Student: Here is the target, a CHAD domain-containing protein from the Parcubacteria group: MKIITQTKILIPISSAELMDKIAILEVKSERIKDVKKLKNIKRELKLLRVIFNKSIKPTKELGQLFNKLRRLSAKGWDIEDKKRLCERNGDFGPEFIKAARVAFKNNDERAAVWKEINTLLKSDIVQEKSYEDY

And here is the starting design, an 82-residue minibinder: GILLSVAVEIIVAPNGDPGDEDNREEFTYIVEIDEDGTLRVFDEQGNEVMETIIDINKTLAELIAIAEKFAVEVLLAVLAAR

Here is the predicted structure of the unmutated complex.
Amino acid sequence: MKIITQTKILIPISSAELMDKIAILEVKSERIKDVKKLKNIKRELKLLRVIFNKSIKPTKELGQLFNKLRRLSAKGWDIEDKKRLCERNGDFGPEFIKAARVAFKNNDERAAVWKEINTLLKSDIVQEKSYEDY
Amino acid sequence: GILLSVAVEIIVAPNGDPGDEDNREEFTYIVEIDEDGTLRVFDEQGNEVMETIIDINKTLAELIAIAEKFAVEVLLAVLAAR
């Protein structure tokens, strides 16, 4: 029996950033077919879920926000596919411009969801500390 | 506060070949070392599964090796109970 360890040092990130990375990796795991790439994606996804389970208490409201991140990440993937198709065909006309405009709107929506997540989780933390002062 | 937080990924190869992905198991533990010397190990579900006191007057490399040691000890206990 052989045992090998690989160790990663962890640094602080916001809850919204963690959830967004998980959402992006979930989309990648559904869309990428290369076995070696998929293995690396699933390894990273497992690690981020372990960090999530330790750090964040799941709620129904948080799950709804995560589902929105998932939908926006999937849409973002399709937008990038469209832009790469336009590039491959040398087509920088209306379809490319439309894809770029939708990309900006998609990014703005994701930023709004990040704000909602961070607000939701910040309120939960403050409520817990209030009980400890009595 | 937290002095060091690490993810320890552990590969167990019963046949002695960690490159054989079909015949190995992979585990992840989070290890936190507090400034007061408390070391805590967390499993993949976020449960604290070990707590102990260590000497933190050590280099970063030494603290990582200590974290790896305790994560492996937790894993070996889990495997022995299966």

How does it sit?

Tutor: The structures and binding effects we discuss are all computed, not measured. The binder's first strand pairs with the target's strand from Lys2 to Ile9 through backbone hydrogen bonds. Its other strands and loops face a helical surface bearing Lys39, Arg43, Lys46, Val50 and Lys54, while its helix rests on the target's Ile3, Thr5, Thr7 and Ile9. Each round alters the current lead, the best design so far.

Student: The first change is Arg24Thr. Is binding stronger or weaker?

Tutor: Neither; it is predicted to be about equal. The binder's loop residue Arg24 lies near the target's Arg43, a like charge, and threonine makes no steady contact. Removing that potential repulsion seems to matter little, and the starting design remains the lead.

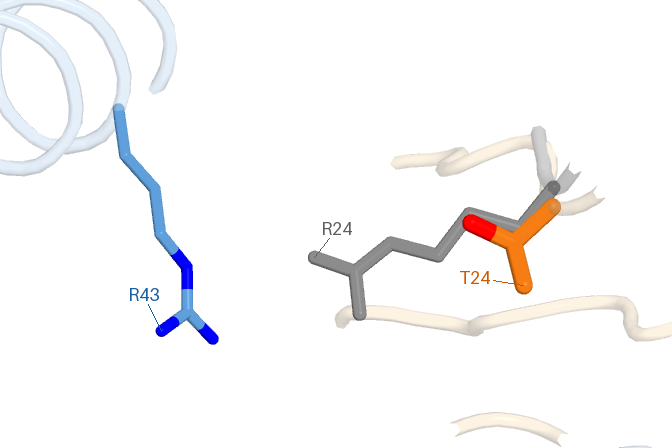
Arg24Thr near the target's Arg43, with the old side chain gray, the new one orange and target residues blue. Each close-up shows one of several predicted models, with close polar atoms joined by dashes; only those that persist from model to model count as bonds in the text.

Student: Val6Ala with Phe42Met: good idea or bad?

Tutor: Bad; predicted binding drops sharply. In the lead, Val6 on the first strand packs against the target's Thr7, Lys8 and Ile9, and Phe42 on the third strand against its Lys54. The variant has no reliably placed complex, so its contacts are unknown and neither change can be singled out.

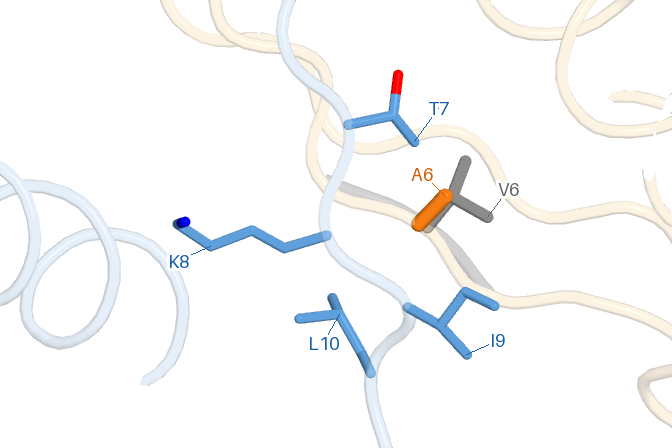
Val6Ala with the target's Thr7, Lys8, Ile9 and Leu10.

Student: How does Phe42Glu stack up against the current lead?

Tutor: Far behind it in the prediction. Glutamate still touches the target's Lys54 and adds a salt bridge, but the binder's Thr28 loses the target's Val50, Glu32 stops packing on Lys54, and Glu44 loses its hydrogen bond to Asn53. The aromatic ring may support this whole patch.

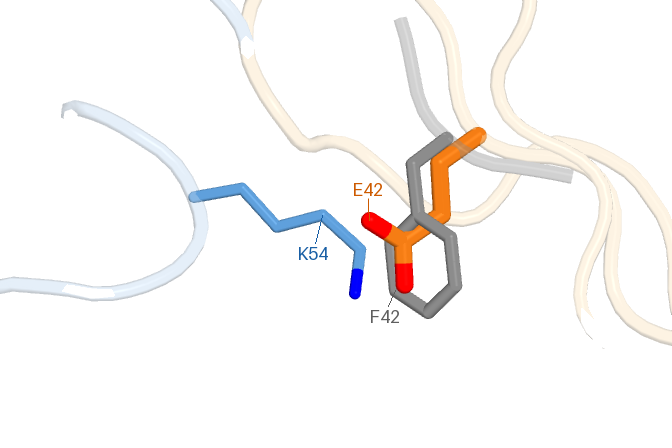
Phe42Glu beside the target's Lys54.

Student: Is Val72Lys stronger or weaker?

Tutor: About equal, as modelled. This binder helix position trades the target's Ile3 for Thr5, which the binder's Glu68 stops packing against. The exchange appears even, and valine stays.

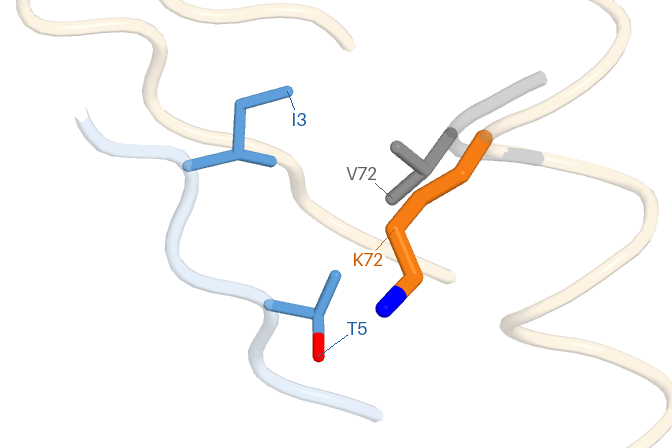
Val72Lys with the target's Ile3 and Thr5.

Student: Is Val8Ser a good idea?

Tutor: Neither good nor bad; predicted binding holds steady. On the binder's first strand, valine packs against the target's Thr5, whereas serine hydrogen-bonds to Thr7. That bond may offset the packing lost here and at the binder's Glu9, Glu68 and Val72. The lead is unchanged.

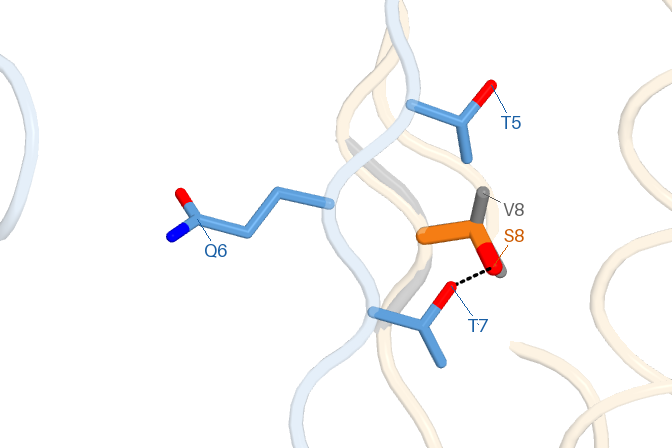
Val8Ser with the target's Thr5, Gln6 and Thr7.

Student: How does Glu44Met with Gly46Ile compare?

Tutor: It is predicted to fall behind. The binder's loop residue Glu44 forms a salt bridge with the target's Lys46, packs on Val50 and makes a backbone hydrogen bond to Asn53. Methionine only packs on Lys46. Isoleucine leans on the target's Asn53 and Lys54, which glycine hardly reaches, but the binder's Glu26 and Thr28 lose contacts. Either the missing charge or a crowded loop could be responsible.

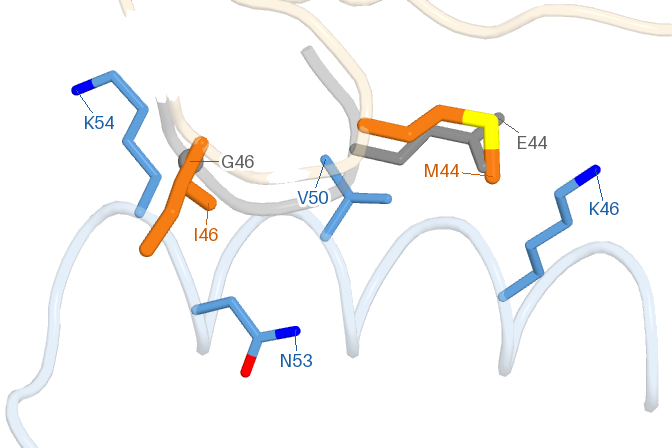
Glu44Met and Gly46Ile with the target's Lys46, Val50, Asn53 and Lys54.

Student: Stronger or weaker with Thr28Ile?

Tutor: Stronger, by prediction, and it becomes the current lead. Threonine on the binder's second strand packs against the target's Val50; isoleucine also reaches Lys46 and Leu47. A larger, nonpolar side chain probably suits this patch, where leucine, valine and the hydrocarbon stem of lysine offer greasy surface to bury.

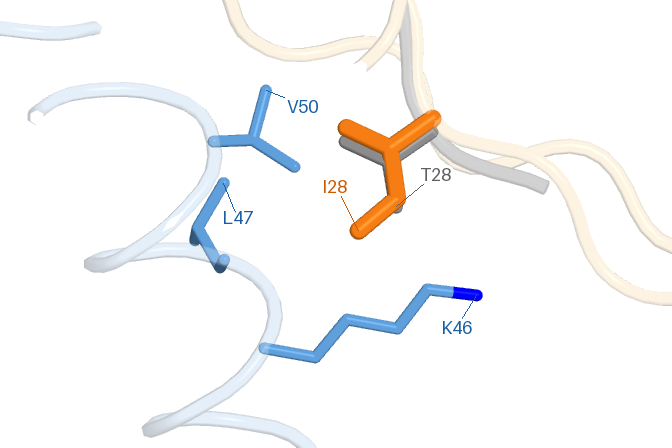
Thr28Ile with the target's Lys46, Leu47 and Val50.

Student: Pro18Leu with Glu32Arg: good or bad for binding?

Tutor: Bad, with a large computed drop. Leucine in the binder's loop touches the target's Lys2 and Ile4, as proline does. On the second strand, arginine replaces Glu32's packing and salt bridge with a like charge beside the target's Lys54. Repulsion is a plausible cause, though losing proline's rigidity could also matter.

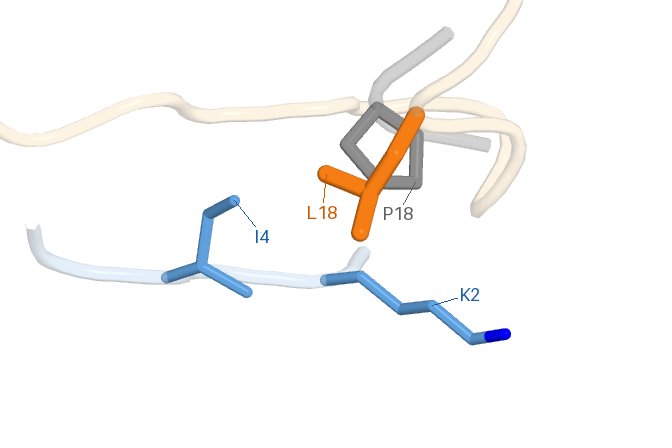
Pro18Leu with the target's Lys2 and Ile4.

Student: Where does Leu60Ile stand against the lead?

Tutor: Roughly level in the prediction, so leucine stays. From the binder's helix it only grazes the target's Ile9, and isoleucine has no lasting contact, so there seems little to lose.

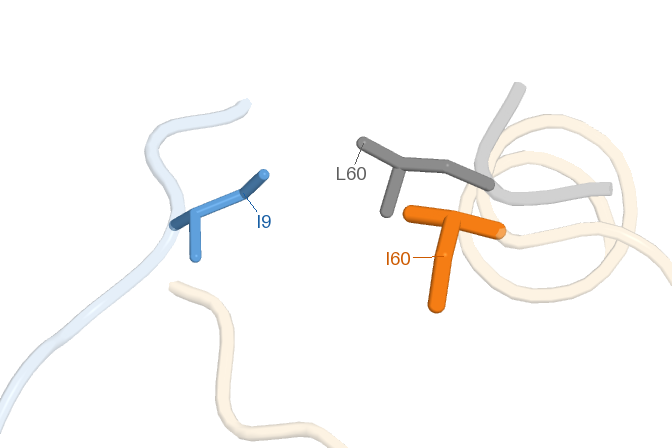
Leu60Ile near the target's Ile9.

Student: Does Val72Ile bind more strongly or more weakly?

Tutor: Neither, as modelled. Isoleucine keeps the target's Ile3 and adds Thr5, but the extra packing earns it no place in the lead. Since lysine is also tolerated, this binder position looks permissive.

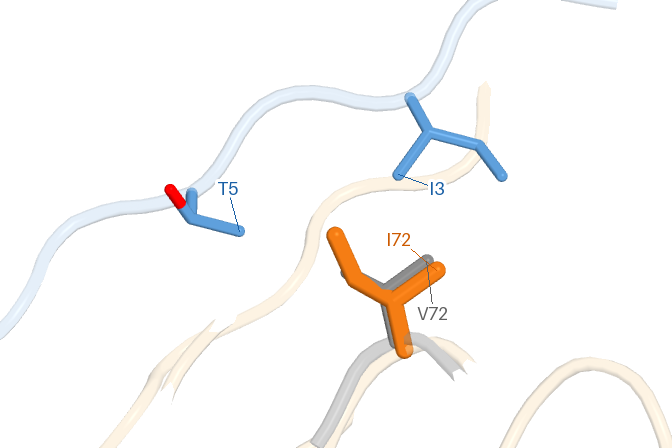
Val72Ile with the target's Ile3 and Thr5.

Student: Is Ala7Trp a good idea or a bad one?

Tutor: A bad one; expected affinity falls steeply. Alanine on the binder's first strand makes a backbone hydrogen bond with the target's Lys8 and packs on Leu10. Tryptophan keeps both and adds packing on Lys8 and Leu47. However, the binder's Glu9 loses the target's Gln6 and its salt bridge to Lys8, and Ile28 loses Leu47. Despite new packing elsewhere, the bulky ring seems to displace useful neighbours.

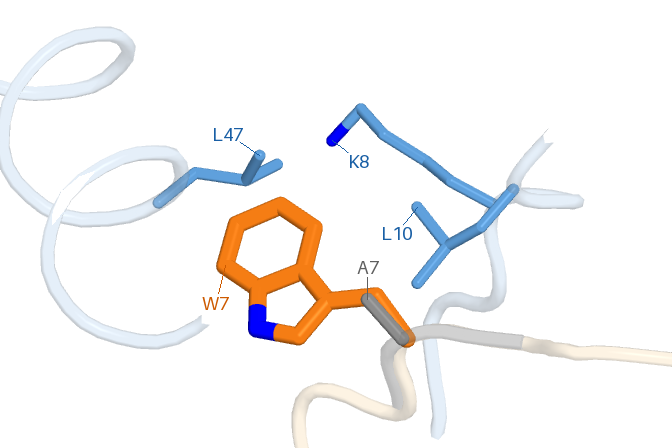
Ala7Trp with the target's Lys8, Leu10 and Leu47.

Student: How does Glu26Gln with Glu44Phe stack up?

Tutor: Far behind in predicted binding. On the binder's second strand, Glu26 now only brushes the target's Lys46, and glutamine makes a backbone hydrogen bond to it. Phenylalanine keeps the bond to the target's Asn53 but gives up the Lys46 salt bridge and Val50 packing. The binder's Glu9 also loses its bridge to Lys8. Losing Glu44 may be the cost, but this pair cannot establish that.

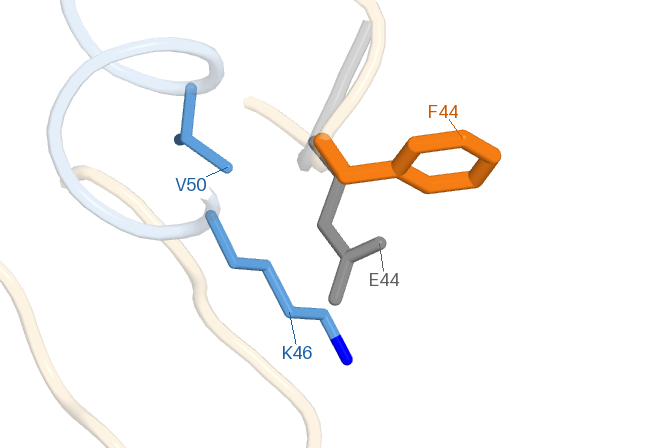
Glu44Phe with the target's Lys46 and Val50.

Student: And Glu26Gln with Glu32Asp, stronger or weaker?

Tutor: About equal by computation, so neither is kept. Glutamine again bonds to the target's Lys46, and the binder's Glu9 again loses its salt bridge, which points toward Glu44Phe as the previous round's problem. Aspartate loses the packing on the target's Lys54 but keeps the salt bridge, suggesting that charge matters more than length there.

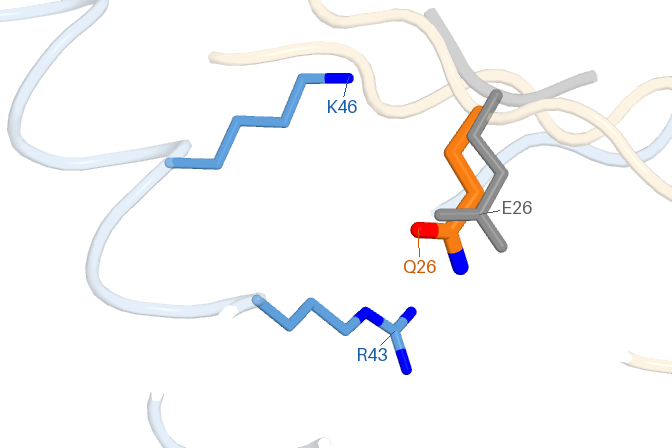
Glu26Gln with the target's Arg43 and Lys46.

Student: Pro14Asp with Leu60Met: good idea or bad?

Tutor: Neither, really; modelled binding holds steady and the lead stands. At binder loop position 14, both residues just skim the target's Met1, while methionine at 60 loses leucine's faint touch on Ile9. The binder's Glu21 and Glu26 gain salt bridges to the target's Arg43, without evident net benefit.

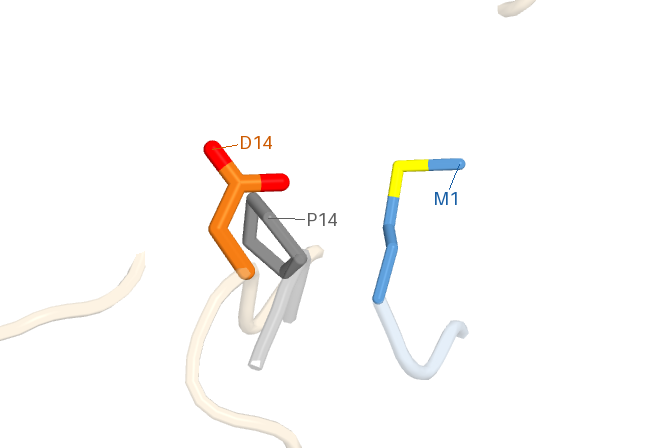
Pro14Asp near the target's Met1.

Student: How does Glu26Tyr compare with the current lead?

Tutor: Roughly level, as predicted, so glutamate stays. Where it scarcely meets the target's Lys46, tyrosine packs against and hydrogen-bonds to both Arg43 and Lys46, the latter through backbone. The contacts don't explain why this brings no gain.

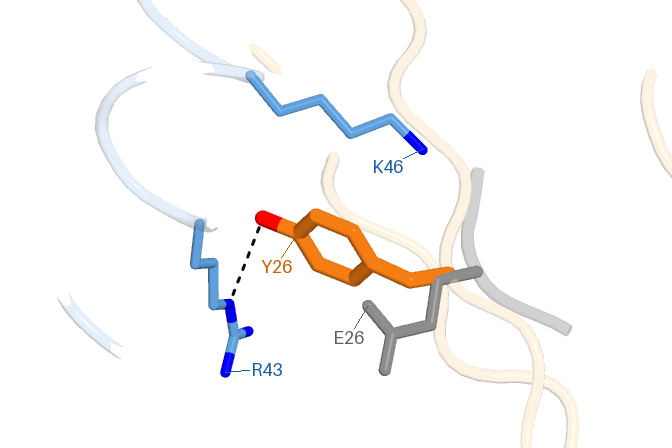
Glu26Tyr with the target's Arg43 and Lys46.

Student: Is Ile11Asp with Ala77Pro stronger or weaker?

Tutor: Stronger in the prediction, and both changes enter the lead. On the binder's first strand, aspartate keeps isoleucine's backbone bond with the target's Ile4 and adds a salt bridge to Arg43. The binder's Glu26 also engages Arg43, and Leu79 reaches Met1, though Val6 loses Lys8. Neither residue at 77 steadily touches the target, but proline could bend the binder's helix end. The charge pairing is an appealing explanation, yet neither change is tested alone.

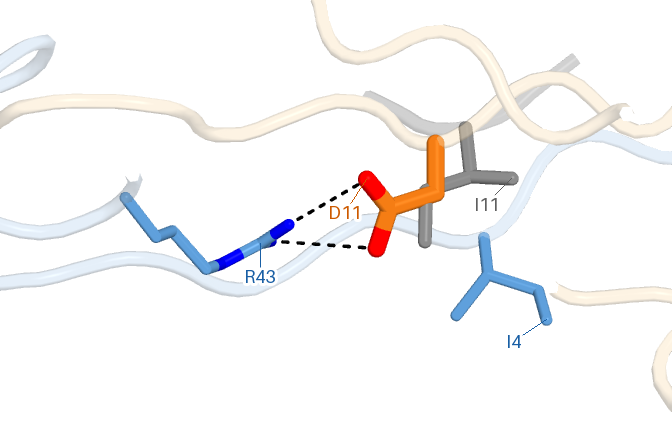
Ile11Asp with the target's Ile4 and Arg43.

Student: Which design is best overall?

Tutor: This one, carrying Ile11Asp, Thr28Ile and Ala77Pro: GILLSVAVEIDVAPNGDPGDEDNREEFIYIVEIDEDGTLRVFDEQGNEVMETIIDINKTLAELIAIAEKFAVEVLLPVLAAR

It is predicted to bind far better than the start, with a confidently modelled interface.

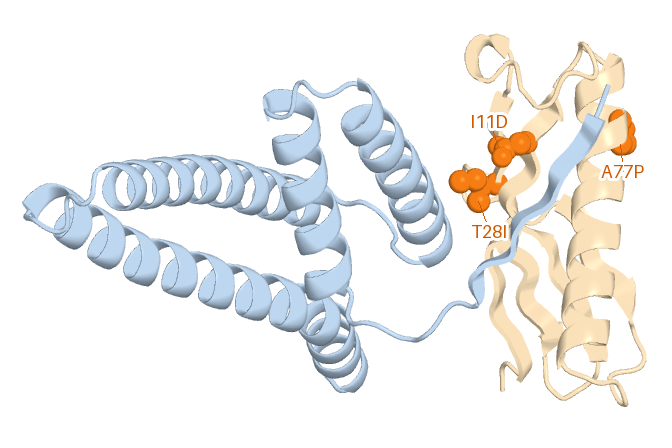
The final complex, with the target pale blue, the binder pale orange and side chains that differ from the start as orange spheres.

Student: So what does this target want from a binder?

Tutor: The predictions favor a strand that pairs with the target's backbone through binder positions 5, 7, 9, 11 and 13, with small alanine at 7. They favor nonpolar packing on the target's helix: Ile28 against Lys46, Leu47 and Val50, the clearest single gain, alongside Ile30 and Phe42 near Lys54.

Around that patch, they favor acids facing the target's positive charges: Asp11 at Arg43, glutamate or aspartate at 32 by Lys54, and Glu44 at Lys46, though that evidence comes from paired changes. Binder positions 8, 24, 26, 60 and 72 tolerate the substitutions tried.

Avoid tryptophan at 7 and glutamate at 42, and be wary of a positive charge at 32 or a nonpolar residue at 44. In these predictions, a new contact can be a poor bargain when neighbouring residues lose theirs.